Engineer: How does a nanobody grip a surface where acidic side chains sit among hydrophobic ones? Burying the greasy groups is favorable, but any carboxylate stripped of water needs a new partner. That is the problem posed by this site on a conserved protein from Methanothermobacter.

The target sequence is: MKIIDLTHKIEDSMPVFPGDPPVKLRIESSDADYITSSLSLGMHTGTHIDAPLHAHCSALTVDGIGLEELTGEGFLVSGGEILNGGDIAVIRTGWSSRWGSEGYFRDYPGIKRRLAEELVEHEVLGVCVDGPSVDRPGETDIHKLLLKNGIWIVENITNTDLLPPKFRLFVVPLSVRAEASPARVFAVTGSGSGSSKDRSSFQR

The starting nanobody is: EVQLVESGGGLVQTGDSLRLSCAASGSTSFFPRMAWFRQAPGKQRELVARVGGLGFTKYADFAKVRFTISRDTAKQTVYLQMSSLRPEDTAVYYCAVILGSTYYWGQGTQVTVSS

Predicted structure:
Amino acid sequence: MKIIDLTHKIEDSMPVFPGDPPVKLRIESSDADYITSSLSLGMHTGTHIDAPLHAHCSALTVDGIGLEELTGEGFLVSGGEILNGGDIAVIRTGWSSRWGSEGYFRDYPGIKRRLAEELVEHEVLGVCVDGPSVDRPGETDIHKLLLKNGIWIVENITNTDLLPPKFRLFVVPLSVRAEASPARVFAVTGSGSGSSKDRSSFQR
Amino acid sequence: EVQLVESGGGLVQTGDSLRLSCAASGSTSFFPRMAWFRQAPGKQRELVARVGGLGFTKYADFAKVRFTISRDTAKQTVYLQMSSLRPEDTAVYYCAVILGSTYYWGQGTQVTVSS
Repeated sequence: MKIIDLTHKIEDSMPVFPGDPPVKLRIESSDADYITSSLSLGMHTGTHIDAPLHAHCSALTVDGIGLEELTGEGFLVSGGEILNGGDIAVIRTGWSSRWGSEGYFRDYPGIKRRLAEELVEHEVLGVCVDGPSVDRPGETDIHKLLLKNGIWIVENITNTDLLPPKFRLFVVPLSVRAEASPARVFAVTGSGSGSSKDRSSFQR
Repeated sequence: EVQLVESGGGLVQTGDSLRLSCAASGSTSFFPRMAWFRQAPGKQRELVARVGGLGFTKYADFAKVRFTISRDTAKQTVYLQMSSLRPEDTAVYYCAVILGSTYYWGQGTQVTVSS
């Protein structure tokens, strides 16, 4: 079993989308026994999930997304085509290598409309992308297409170069009544099915 | 292993209503994507309705007005409420569950609509 963390760290003054609230992480007290801190951030900071409310597709907020919707068989999409299906698509554009650069939030590629339409036809539960948006800068059509078809969106993942073609994916957001939430996102891979013939997996 | 238990079919008259049920179970799985299909004699199996992620529903054109799909997440059960039934709705109705890219099918339940 191998765990791959796909999440950007939350840090004071980390990169945010232009116009979004800055991240402020502050130690509020520190004494001999305890340290306590506070965190202020925009809901679309770092690795985060968008709920349908974000694009006005419904009133559904992050806390209303069932946990069963936030885990499943993940499959890697690279090169713009779906070669295998699954529950949750992880789209590797390569843009995560630009994290921290001035251009990260400016020139990102988004995903192509044809790919988004295929994901809808495949009825995936969710889509994760390794850039700041599924849309190109200034565009909203892909967000609306996915969210109005019941497909949640995770943005700003990283380490997708470590992923095999298939894995178990977990998206763990705050249970918050909001349009979006930071989330811990990770993949579990390995030979669990090959090490025990008595263990069941879902039926093929 | 996925097991699907369908119920609610039967013989009804034109204009009647009928509610189909399908309970899904497995070892550790949940079933966010569930659907109803139907197959009339000599015809291909066709989608009636599905409920997907986040409760999103999709209907075939013939079903949009007269049929309602719903899900009880706690029971992992999908329902098809059929209203204003017509003789052309006569078919075997199949429950389906989609996990990953694989469809799992129930045995089907017969719905017969007489004039």

Analyst: Every structure and outcome here is a computed prediction rather than a measurement. Residues are numbered sequentially along each chain, not by an antibody scheme.

Engineer: The first round pairs L54Y in CDR2 with Y104W in CDR3. How does it fare?

Analyst: It ranks far worse than the start. Binder L54 nestles among target P52, L60, I65, E69, G150 and W152, while binder Y104 has no stable contact. The variant cannot be placed reliably. Tyrosine may be too bulky or polar for that largely hydrophobic pocket, but either swap could be responsible.

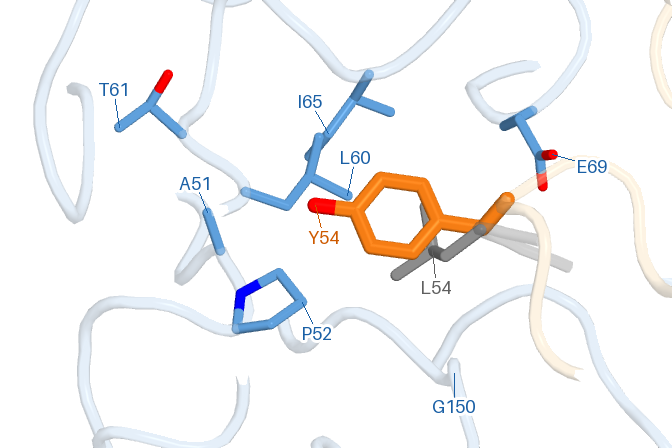
L54Y overlaid on the earlier pose near target P52, L60 and I65, with the old side chain gray, the new one orange and target residues blue. These views use one predicted model apiece and draw its polar contacts as dashes; the discussion ignores those that don't recur across predictions.

Engineer: What about S101D in CDR3?

Analyst: Predicted binding is essentially unchanged. Aspartate rests against target G85 just as serine does, and the start remains the running best.

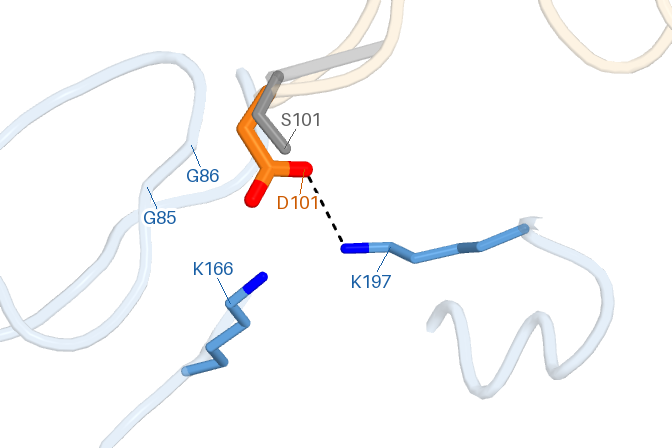
S101D with target G85 and G86.

Engineer: And R50Q/G53A in CDR2?

Analyst: That is a large predicted loss, with no dependable pose. Neutral glutamine cannot reproduce the salt bridge from binder R50 to target E123. Binder G53 grazes target E69, L125 and G150, so an added methyl might also crowd the site.

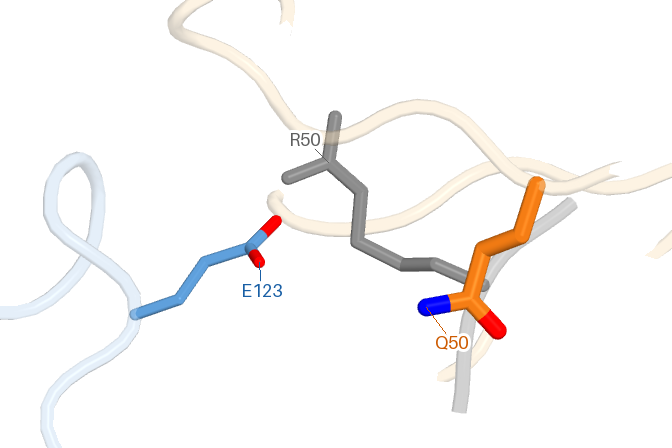
R50Q with target E123.

Engineer: What does G100S/S101D do in CDR3?

Analyst: It outperforms the start in silico and becomes the running best. Binder S100 keeps glycine's backbone hydrogen bond to target D87 and adds packing against E73. Binder D101 still meets target G85 and forms a salt bridge with R204. Since S101D alone is neutral, G100S seems to matter, by itself or in partnership.

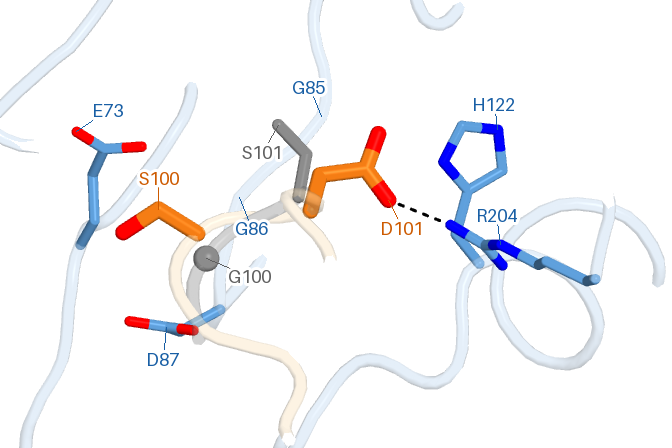
G100S/S101D with target E73, G85, D87 and R204.

Engineer: Further along that loop, how does Y103V do?

Analyst: Predicted binding is sharply reduced. Binder Y103 only brushes target E123, yet the valine variant has no trustworthy placement. So light a contact does not explain the loss.

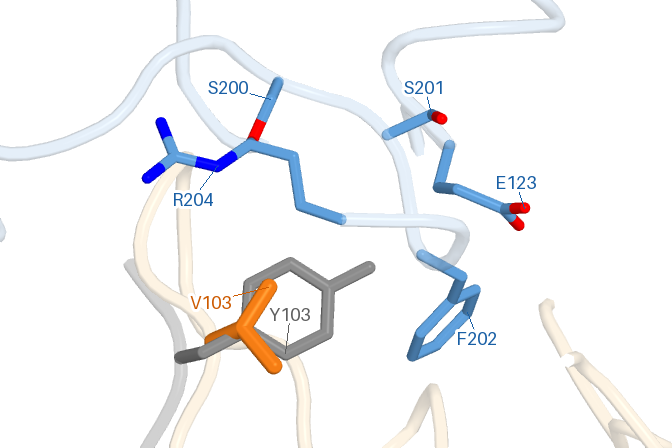
Y103V with target E123, F202 and R204.

Engineer: What about T28D in CDR1?

Analyst: It ranks far worse, and its pose is uncertain. Binder T28 has no consistent contact to lose. Added negative charge near an acidic site could be unfavorable, but that is conjecture.

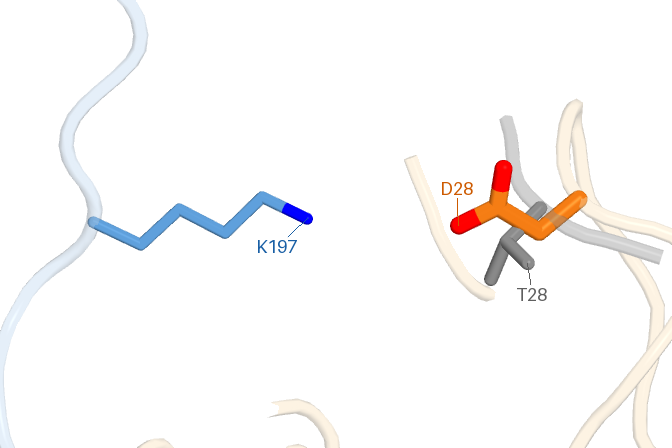
T28D with target K197.

Engineer: The next round combines L54H/S100M.

Analyst: The pair is predicted to weaken binding greatly, leaving no reliable pose. Polar histidine may suit leucine's hydrophobic pocket poorly, and methionine may be too long for serine's place beside target E73 and D87. Their effects cannot be separated.

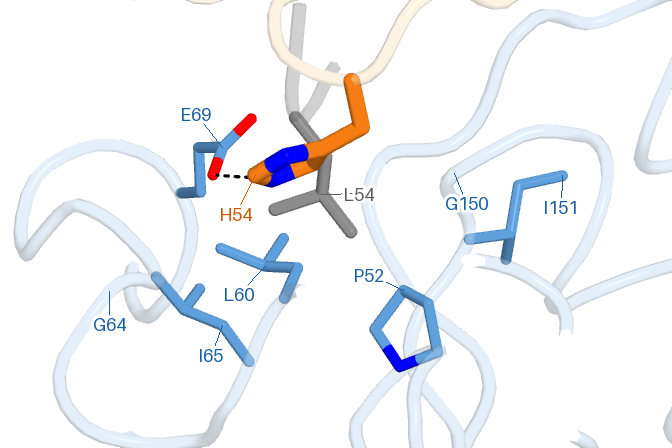
L54H with target P52, L60 and I65.

Engineer: And I98E/Y103L in CDR3?

Analyst: It underperforms badly in silico. Both original residues skim target E123, and the variant's placement is unresolved. The new glutamate might repel that carboxylate, or losing tyrosine might be the trouble.

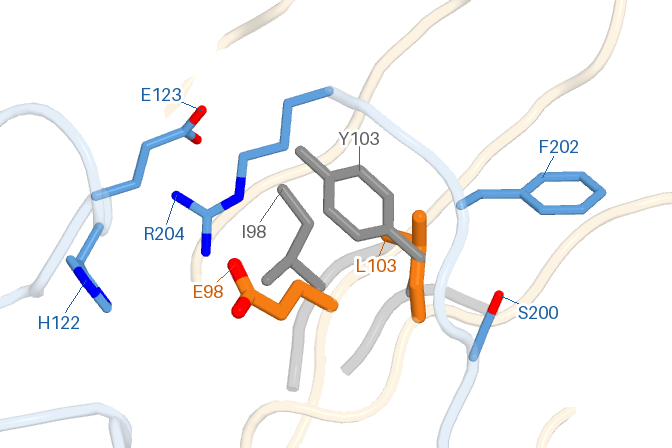
I98E/Y103L overlaid on the earlier pose near target H122 and E123.

Engineer: How does L54M/F56V fare in CDR2?

Analyst: It is a predicted gain, and both swaps carry forward. Binder M54 occupies leucine's pocket, trading packing against target E69 for I151 while keeping the backbone hydrogen bond to E69. Binder V56 retains phenylalanine's contacts with target N149 and G150 but gives up K148. Flexible, nonpolar methionine may fit the pocket better, though valine could contribute too.

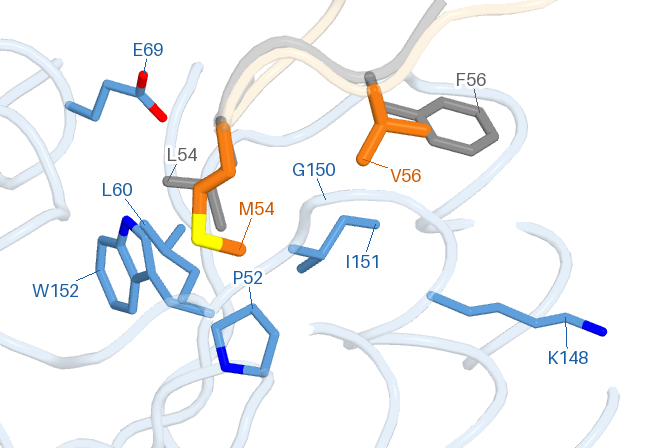
L54M/F56V with target P52, L60, K148, I151 and W152.

Engineer: What happens with S100M/Y104E in CDR3?

Analyst: It ranks far worse than the running best. Serine's hydrogen bonds to target E73 and D87 give way to a glancing touch on G85, while binder position 104 stays unengaged. The pose shifts, separating binder P32, R33 and D101 from target E69, L125 and G85, respectively. Both rounds containing S100M lose, which suggests limited room, but neither isolates it.

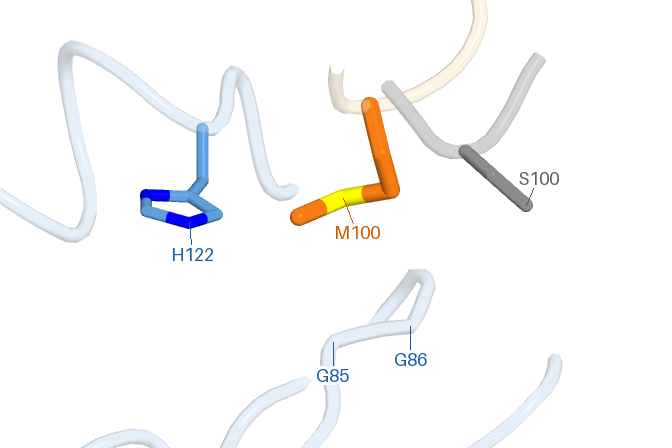
S100M near target G85 and H122, with the old binder overlaid on the new pose.

Engineer: And G52M in CDR2?

Analyst: Predicted binding is improved, making this the running best. Glycine has no lasting contact, whereas methionine reaches target N149 as the pose adjusts. This swap earns the credit alone, plausibly by filling unused space.

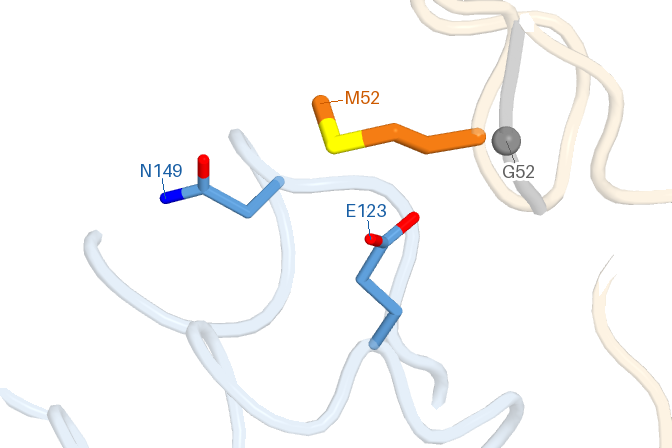
G52M with target E123 and N149.

Engineer: What about F30S/R50K, across CDR1 and CDR2?

Analyst: It ranks better, and both swaps stay. In a shifted pose, binder S30 keeps phenylalanine's contact with target E68 but drops E69. Binder K50 preserves the salt bridge to target E123 without arginine's packing. A small polar residue may suit the acidic helix, but the contacts alone do not account for the gain.

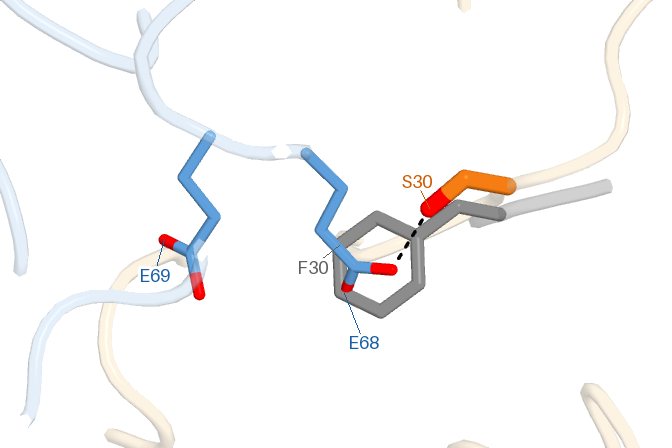
F30S with target E68 and E69.

Engineer: In the same two loops, how does R33L/V56S do?

Analyst: It brings a large predicted loss. Binder R33 forms a salt bridge with target D87, hydrogen-bonds to the E123 backbone and leans on L125. Leucine merely grazes target E68 in a different pose, where binder S56 hydrogen-bonds to target E69 instead of covering N149 and G150. Losing arginine's network is a likely cause, though not an isolated one.

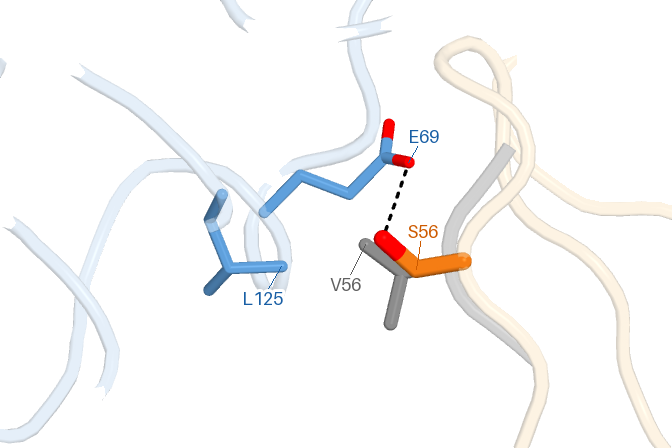
V56S near target E69 and L125, with the old binder overlaid on the new pose.

Engineer: And S30L/K50R?

Analyst: It underperforms the running best in silico. Leucine still touches target E68, arginine adds packing to the salt bridge with target E123, and binder P32 gains contact with target E68. Extra contact does not guarantee a better rank, and the cause here is unclear.

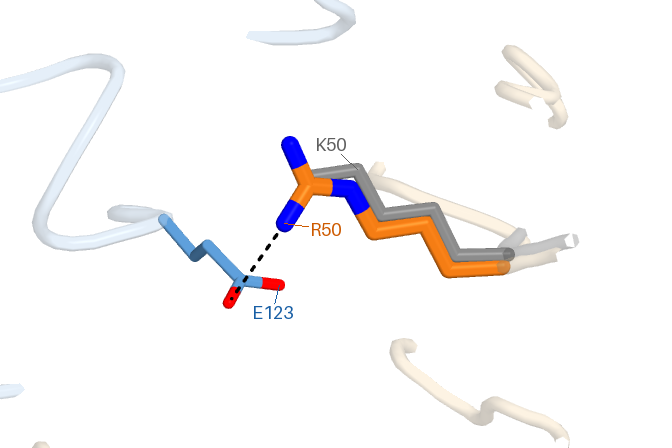
K50R with target E123.

Engineer: What does D101R do in CDR3?

Analyst: It is predicted to weaken binding. Arginine keeps aspartate's packing and hydrogen bond with target H122 and adds a hydrogen bond to the N84 backbone, but leaves G85. Serine and aspartate both lie against target G85, so a short side chain may fit better.

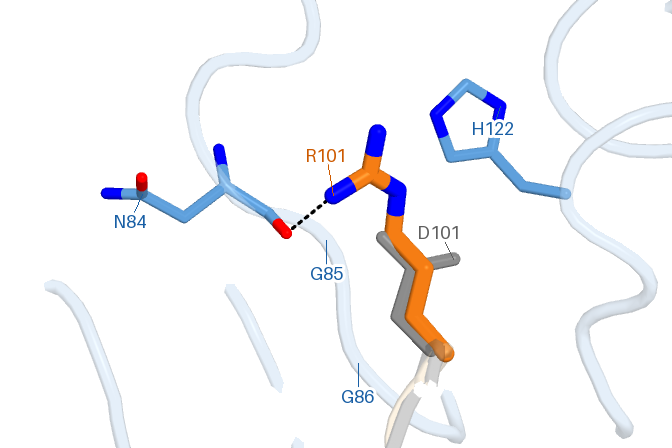
D101R with target N84, G85 and H122.

Engineer: How about S30P/Y103I, in CDR1 and CDR3?

Analyst: It ranks far worse. Proline loses serine's contact with target E68. Binder Y103 by now packs against and hydrogen-bonds to target E123, whereas isoleucine, lacking a hydroxyl, meets target F202. The pose moves, and binder D101 loses its hydrogen bond to target H122. Either swap could drive this.

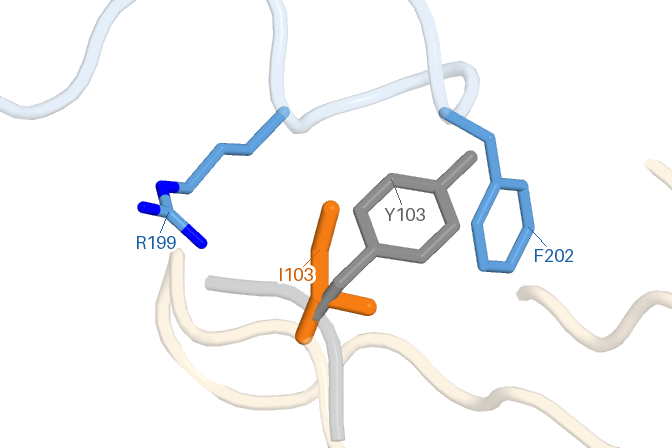
Y103I near target R199 and F202, with the old binder overlaid on the new pose.

Engineer: Which design is best overall?

Analyst: The one carrying F30S/R50K/G52M/L54M/F56V/G100S/S101D. It ranks far better than the start, and its interface is confidently predicted.

Its sequence is: EVQLVESGGGLVQTGDSLRLSCAASGSTSSFPRMAWFRQAPGKQRELVAKVMGMGVTKYADFAKVRFTISRDTAKQTVYLQMSSLRPEDTAVYYCAVILSDTYYWGQGTQVTVSS

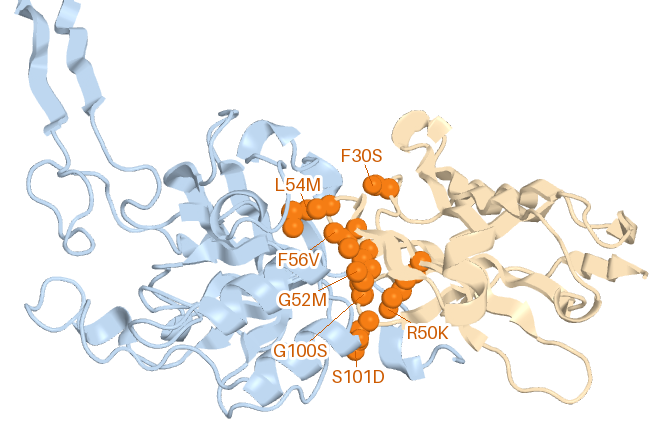
The final complex, with the target pale blue, the binder pale orange and side chains that differ from the start as orange spheres.

Engineer: So what does this target want from a binder?

Analyst: The predictions favor a nonpolar CDR2 patch supported by charged and polar partners. Binder M54 fills the pocket lined by target P52, L60, I65, I151 and W152. Binder M52 and V56 cover target N149, to which binder K58 hydrogen-bonds. Positive side chains at binder positions 33 and 50 pair with target D87 and E123, and binder Y103 gives E123 a hydrogen bond. Small polar residues are favored at binder positions 30, 100 and 101.

The predictions argue against replacing binder Y103, or putting aspartate at 28 or arginine at 101. Paired swaps also suggest, less firmly, avoiding aromatic rings at 54, a long side chain at 100 and loss of positive charge at 33 or 50.